Interviewer: How does a binder grip a surface where charged side chains sit among greasy ones, beside a strand whose backbone offers hydrogen bonds? That is the problem at this site on an archaeal glutaredoxin, and our binder is a nanobody.

The target sequence, possibly one domain of the protein: MSRRVNILLQKDKVDFVLFATSTCPFCHKAKNLLSQSKLSWKSHDVRKNQKLQMEVIQMTGQRTVPAVFDTRGETPQFIGGFDDLHEFLRIEFGGEKKRGFLARFFGF

The starting nanobody: EVQLVESGGGVVQPGGSLRLSCVASRISVSTNTMAWYRQTPGNQRDWLATILKSGNQLYADSVKGRFTVSRDNAKNTVYLQMNSLRPEDTALYYCRDEKDGYWGQGTLVTVSS

Computed backbone of the complex, before any changes:
């Protein structure tokens, strides 16, 4: 079913796994946001792998890149695209002081 | 002002099920990230589940597979379906608007034989 995706979600011991393309601006924004948040990540390019791309879409329902997964827990969880990741990390680092700090750091 | 009103709490035996509701006003659950938390006396509120603006659902490991968060946009309501309840799920349950940090007043769930 989603065997390729599940293998890649568990392959590396990182905080987040992304399915992306090299030319995608929001994919670059997602990677930058994770790095500035001191969160590790691994990206897998789907442009040259149609079977992988279709598995990501089937598993998540999201047809666009980046497709971002939180892999810190016992089982991976699908976050969404860049906007979802941004909102998720804002909530995780919550509070007025933390939000102000992140906005200054990331330019948001 | 924004109001979040939880309901559906009660007393249930271990292994039982409850569905909690959170009716929102002055915000739209379809365009806000909404979450469920719980609190036992003397402890911080523990995050349980989130439904993102996109509709994607996230769960704490402790409830994954047992709890399901969902929403009904027409009723402006968020739900928490709780199955296979355990005594350690006994708590005051809160919904939260994660955009602006508003909390409901909570609904009590007691799991006891």
């Amino acid at each position: 079913m989603s065997r390729r995706v599940n293998i890649l979600l568990q392959k590396d011991k990182v905080d987040f796994v992304l399915f992306a393309t090299s030319t995608c601006p929001f994919c670059h924004k997602a990677k930058n946001l994770l790095s500035q948040s001191k969160l590790s990540w691994k990206s897998h390019d789907v442009r040259k792998n149609q079977k992988l791309q279709m598995e990501v879409i089937q598993m998540t329902g999201q047809r666009t890149v980046p497709a971002v997964f939180d892999t810190r827990g016992e089982t991976p969880q699908f976050i969404g695209g860049f906007d979802d990741l941004h909102e998720f990390l804002r909530i995780e680092f919550g509070g007025e002081k933390k939000r102000g700090f992140l906005a200054r750091f990331f330019g948001f | 002002e924004v109001q979040l009103v939880e309901s559906g709490g009660g007393v249930v035996q271990p292994g039982g099920s409850l569905r909690l509701s959170c009716v929102a006003s002055r915000i739209s659950v379809s365009t806000n990230t909404m979450a469920w938390y719980r609190q036992t006396p003397g402890n911080q509120r523990d995050w349980l589940a989130t439904i993102l603006k996109s509709g994607n659902q996230l769960y704490a490991d402790s409830v994954k597979g047992r709890f399901t968060v969902s929403r009904d946009n027409a009723k402006n309501t968020v739900y928490l379906q709780m199955n296979s309840l355990r005594p350690e799920d006994t708590a005051l349950y809160y919904c939260r608007d994660e955009k602006d940090g508003y909390w409901g007043q909570g609904t009590l769930v007691t799991v006891s034989s």

Designer: Every structure and outcome we discuss is a computational prediction, with no binding measured. Numbering runs sequentially along each chain, without an antibody scheme.

The target presents a strand, Q77 to G80, and a helix carrying D84, E87, F88, R90 and I91. The nanobody's CDR2 spans both, while T33 in CDR1 and E98 in CDR3 rest against target I91. Framework residues D61 and K64 hydrogen-bond to the target loop at E74 and T75. Each mutant is compared with the baseline, the best design so far.

Interviewer: What happens with S54Q, N56D and Y59T in CDR2?

Designer: The predicted effect is strongly negative. In the baseline, S54 hydrogen-bonds to target D84, N56 to the backbone of target I79, and the backbone of Y59 to target Q77. The mutant has no reliable placement. Aspartate lacks asparagine's side-chain hydrogen-bond donor, which may matter, but the three substitutions cannot be separated.

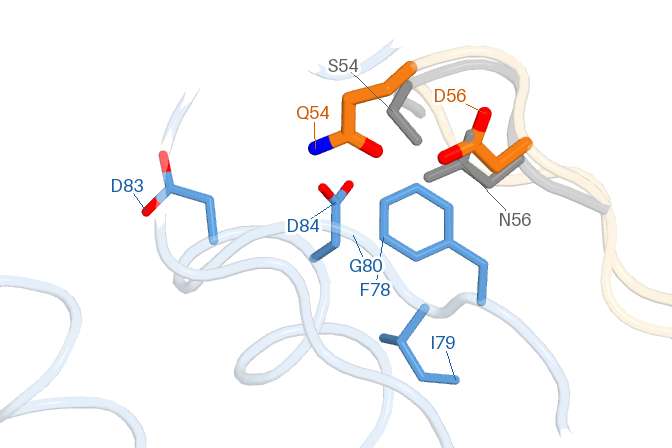
N56D and S54Q overlaid on the baseline pose near target F78, I79 and D84, with old side chains gray, new ones orange and target residues blue. Only one of the repeated predictions is pictured each time, with dashes for its possible hydrogen bonds; a bond that most other predictions lack is treated as absent in the text.

Interviewer: And L52R alone, also in CDR2?

Designer: It is predicted to destabilize the complex severely. L52 only grazes target I79 and D84, yet with arginine the binder finds no convincing position. An acid nearby might seem inviting, but I infer that this spot depends on leucine's particular shape.

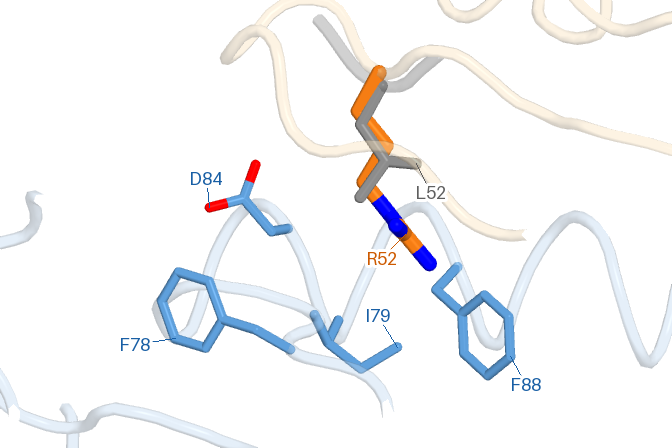
L52R overlaid on the baseline pose near target I79, D84 and F88.

Interviewer: How about T33L, L52P and Y59A?

Designer: Their predicted effect is large and negative, and the binding mode becomes uncertain. Leucine adds bulk where T33 meets target I91, proline constrains the CDR2 backbone, and alanine removes a ring. Any of these could contribute.

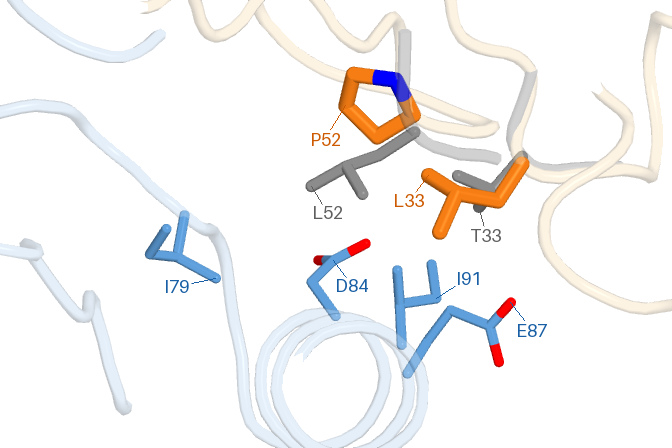
T33L and L52P overlaid on the baseline pose near target D84, E87 and I91.

Interviewer: What about T33R, Y59L and E98Y, one in each CDR?

Designer: This mutant is predicted to destabilize the complex greatly. T33 and E98 both lean on target I91, so enlarging both might crowd that part of the helix. With no trustworthy pose, and Y59 changing too, that remains a guess.

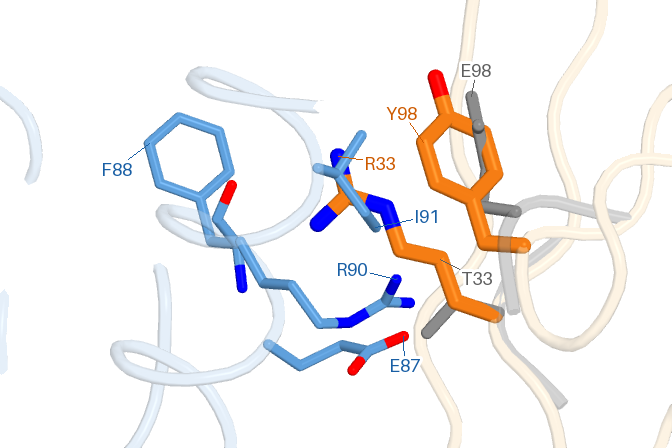
T33R and E98Y overlaid on the baseline pose near target E87, R90 and I91.

Interviewer: Suppose we take S54H, N56L and K99Q.

Designer: The predicted effect is negative, and the nanobody docks differently. H54 gives up the bond to target D84, instead bonding to the backbone of target T60 and touching F78. L56 lies against target Q77, I79 and F88, but its side chain cannot hydrogen-bond as asparagine does. Q99 in CDR3 loses lysine's faint contact with target R90. The new packing apparently fails to repay what is lost.

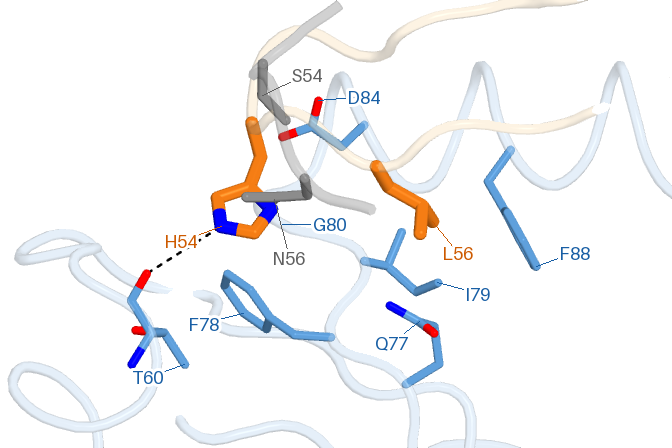
N56L and S54H near target T60, F78, I79, D84 and F88.

Interviewer: What do L58Y, Y59R and E98V do?

Designer: They are predicted to destabilize the complex sharply, leaving no dependable pose. L58 nestles among target Q77, I79 and F88, between strand and helix. Tyrosine may be too large there, though the other two substitutions could equally be responsible.

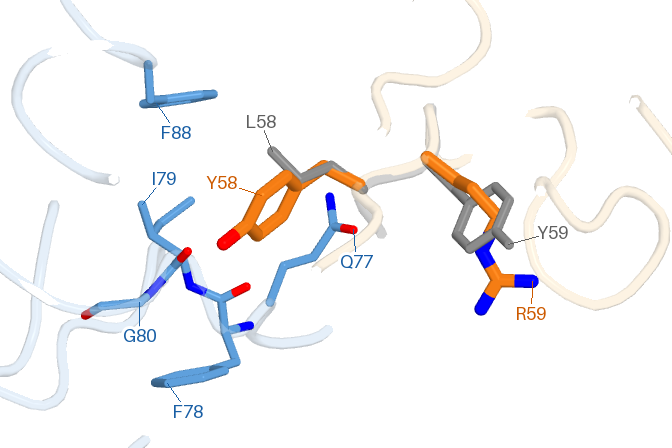
L58Y and Y59R overlaid on the baseline pose near target Q77, I79 and F88.

Interviewer: And L52F, N56Q and Y59F?

Designer: Here the predicted effect is strongly negative, with no settled binding mode. Each substitution keeps much of the original chemistry, but F52 is bulkier, Q56 puts its amide one carbon farther out, and F59 lacks a hydroxyl. Similar chemistry need not give a similar fit.

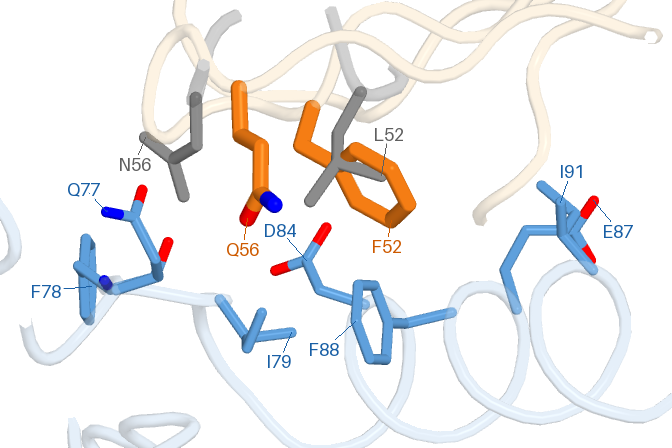
L52F and N56Q near target F78, I79, D84 and E87.

Interviewer: What does S54R do by itself?

Designer: The predicted effect is essentially neutral. In a different pose, arginine replaces serine's hydrogen bond to target D84 with a salt bridge, bonds to target Q62 and lies against F78 and G80. The rearrangement may offset those gains. We keep the starting design as the baseline.

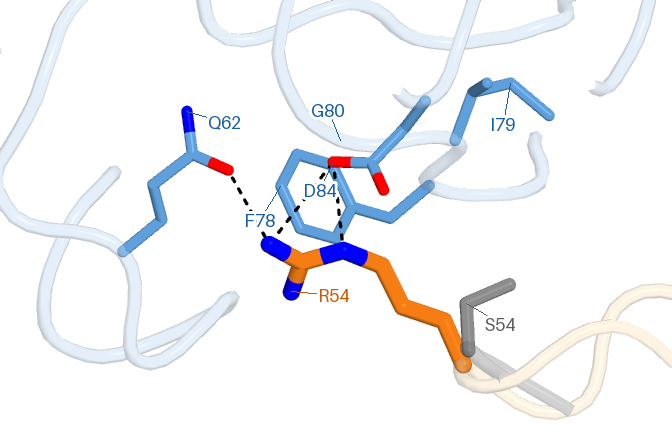
S54R near target Q62, F78, G80 and D84, with the baseline binder overlaid on the new pose.

Interviewer: What about R96K, at the base of CDR3?

Designer: It is predicted to stabilize the complex, and becomes the baseline. Neither arginine nor lysine makes lasting contact with the target, so direct contacts do not explain the gain. An influence on the binder's own loops is possible.

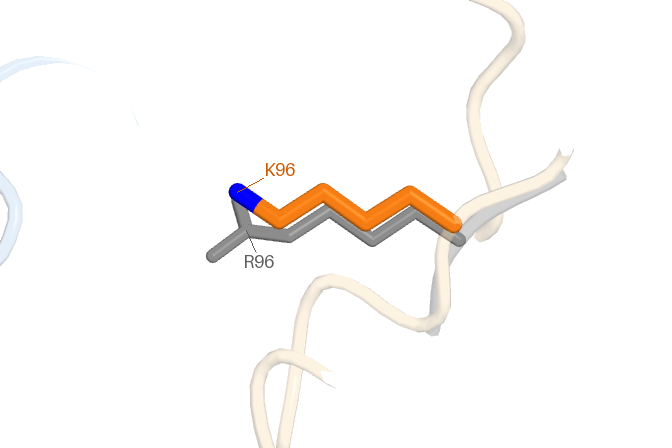
R96K, with no target residue close enough to draw.

Interviewer: How do T33F, K53G and L58I fare?

Designer: The predicted effect is negative, with a changed pose. In this baseline, T33 hydrogen-bonds to target E87 as well as touching I91. F33 loses that bond and sits against target D83, D84 and E87, an acidic setting for an oily ring. G53 trades lysine's packing on E87 for a backbone bond to D84. I58 keeps target F88 and gains I91, but leaves Q77 and I79. The cost cannot be assigned to one substitution.

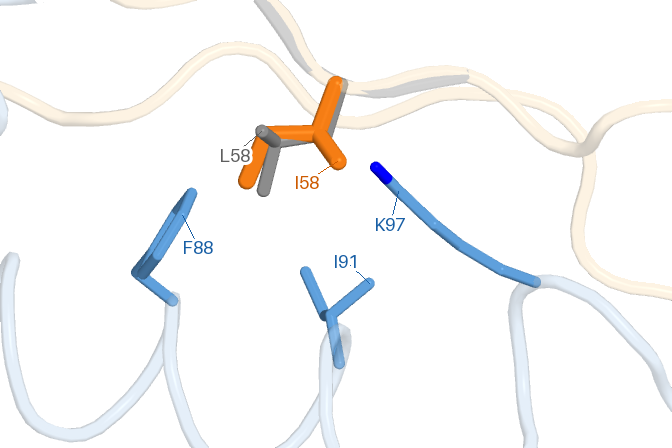
L58I near target F88 and I91, with the baseline binder overlaid on the new pose.

Interviewer: And N56G with E98D?

Designer: The pair is predicted to destabilize the complex heavily, and no clear pose emerges. Glycine removes the side chain that touches target F78 and bonds to the I79 backbone. Aspartate keeps the charge of E98 but shortens the stalk resting on target I91. Either loss could matter.

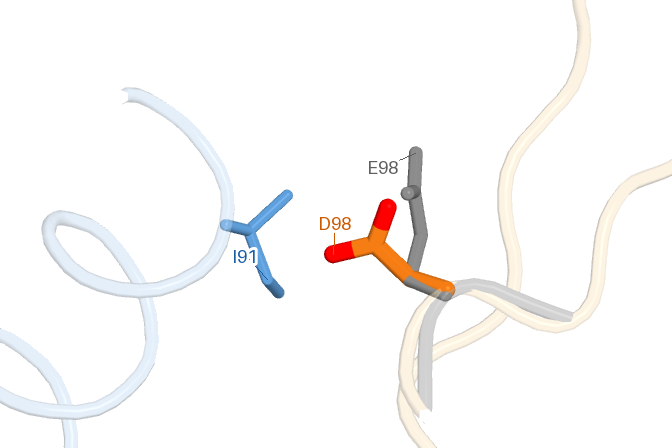
E98D overlaid on the baseline pose beside target I91.

Interviewer: What comes of T33S and K99D?

Designer: Their predicted effect is positive, and both enter the baseline. S33 keeps the hydrogen bond to target E87 while giving up contact with I91. D99 forms a salt bridge with target R90, where lysine has no stable partner, although it also lies near the like-charged E87. Elsewhere, L52 now packs against target D84, and K53 gains a backbone bond to E87 while approaching the positive R90. The salt bridge is a plausible cause, but neither substitution appears alone.

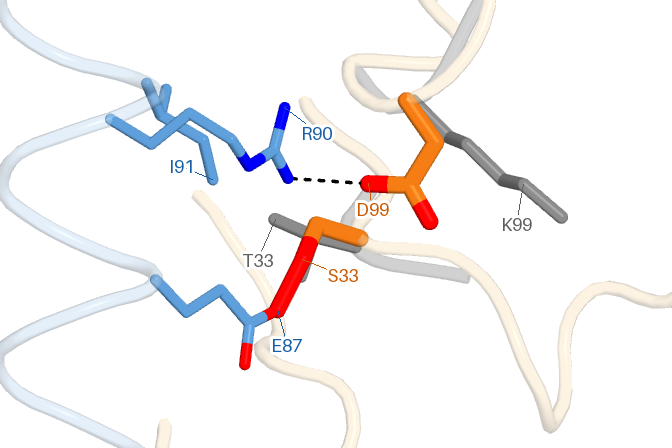
T33S and K99D near target E87, R90 and I91.

Interviewer: What if S33T and D99K reverse those, with L58V added?

Designer: That is predicted to destabilize the complex. T33 still bonds to target E87 and regains I91, but K99 merely brushes target R90, so the salt bridge disappears, as does the backbone bond from K53 to E87. V58 touches the same three target residues as leucine. This points toward the reversals, without clearing valine.

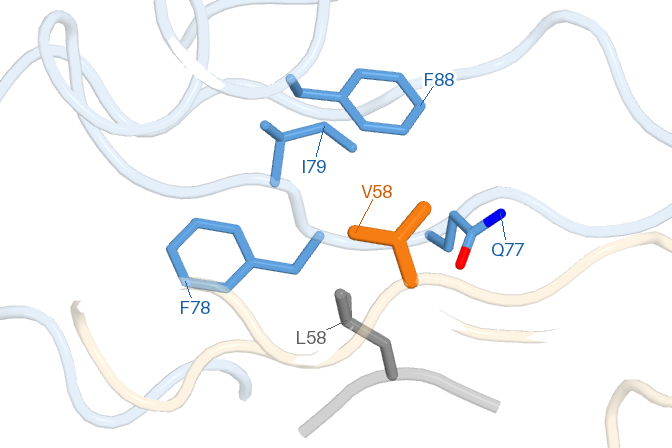
L58V near target Q77, I79 and F88.

Interviewer: And L52V on its own?

Designer: The predicted effect is strongly negative. L52 now packs against target D84 and E87, and with valine there is no credible pose. Since both the longer arginine and the shorter valine fare badly alone, leucine's reach and shape seem to matter more than hydrophobicity by itself.

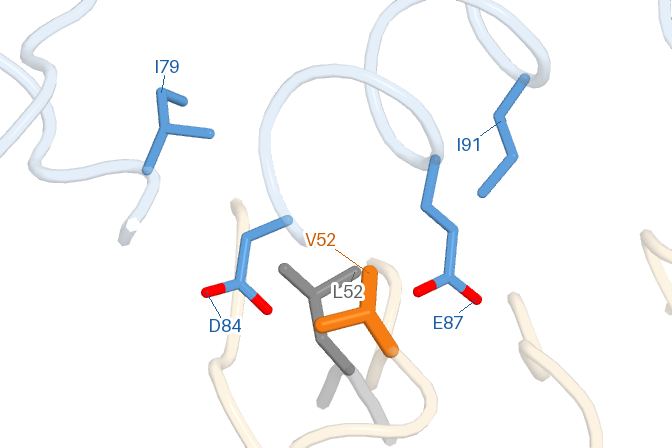
L52V overlaid on the baseline pose near target D84 and E87.

Interviewer: What about Y59M?

Designer: Methionine is predicted to stabilize the complex, so it joins the baseline. The backbone hydrogen bond to target Q77 is unchanged, leaving the gain unexplained by contacts. It also cautions against blaming the loss of tyrosine for the earlier combinations that alter this position.

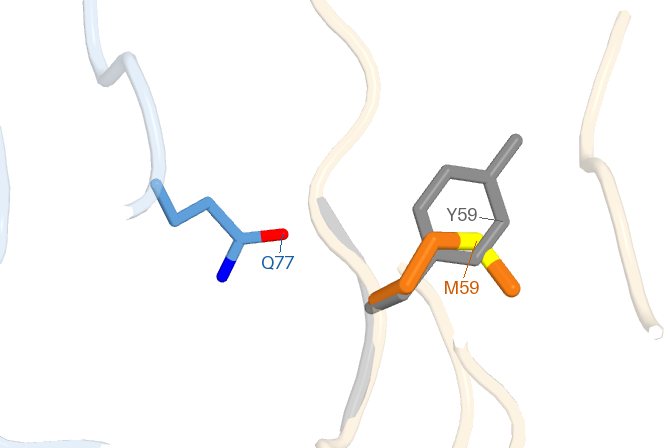
Y59M beside target Q77.

Interviewer: How about N32R in CDR1, with T50V and L58V in CDR2?

Designer: The predicted effect is positive, and all three carry forward. Position 32 makes no persistent target contact before or after. V50 lightly touches target F88 and I91, where threonine has no regular contact, and V58 retains Q77, I79 and F88. The pose shifts, bringing framework W47 against target F88 and S33 against E87. Smaller or less polar side chains may let the hydrophobic surfaces settle together, though no single substitution can take the credit.

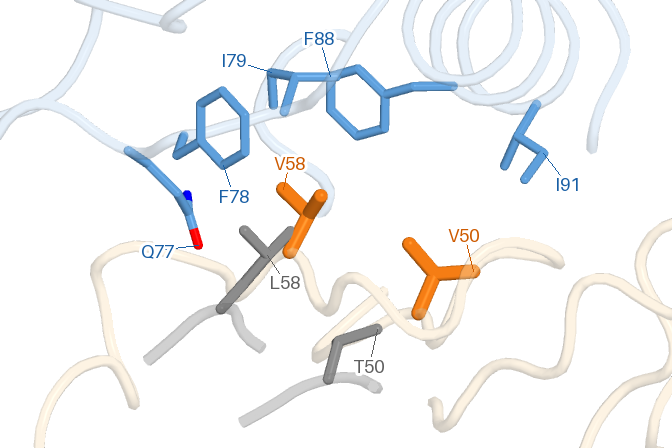
L58V and T50V near target Q77, I79, F88 and I91.

Interviewer: Which design comes out best overall?

Designer: That one, carrying N32R, T33S, T50V, L58V, Y59M, R96K and K99D. Relative to the start, the predicted effect is strongly positive, and the interface is modelled with confidence.

Its sequence is: EVQLVESGGGVVQPGGSLRLSCVASRISVSTRSMAWYRQTPGNQRDWLAVILKSGNQVMADSVKGRFTVSRDNAKNTVYLQMNSLRPEDTALYYCKDEDDGYWGQGTLVTVSS

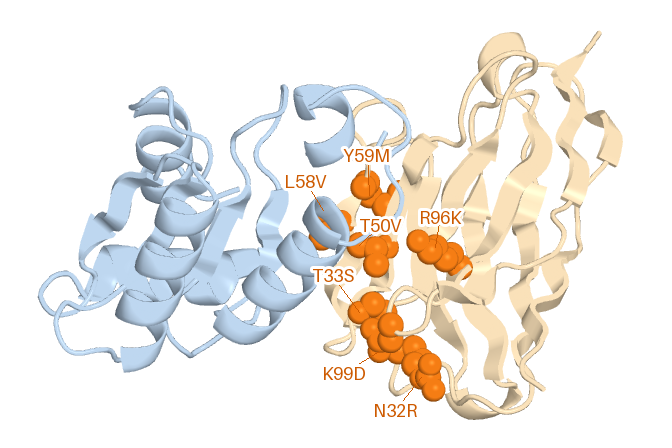
The final complex, with the target pale blue, the binder pale orange and side chains that differ from the start as orange spheres.

Interviewer: So what does this target want from a binder?

Designer: The predictions favor hydrogen bonds along the target's strand and loop: binder N56 to the I79 backbone, the backbone of M59 to Q77, and D61 and K64 to E74 and T75. Hydrophobic side chains suit the region around target F88, with binder V58 spanning Q77, I79 and F88, and W47 alongside.

On the helix, they favor small hydroxyl side chains at binder positions 33 and 54, for target E87 and D84, although arginine at 54 does about as well. Binder L52 and K53 pack against E87, E98 rests on I91, and an acid at 99 pairs with target R90. Lysine at 96 and methionine at 59 help for reasons the contacts do not reveal.

The clearest thing to avoid is replacing L52. Bulky residues at 33, a ring at 58, and substitutions at 56 or 98 also look risky, though that evidence comes only from combinations.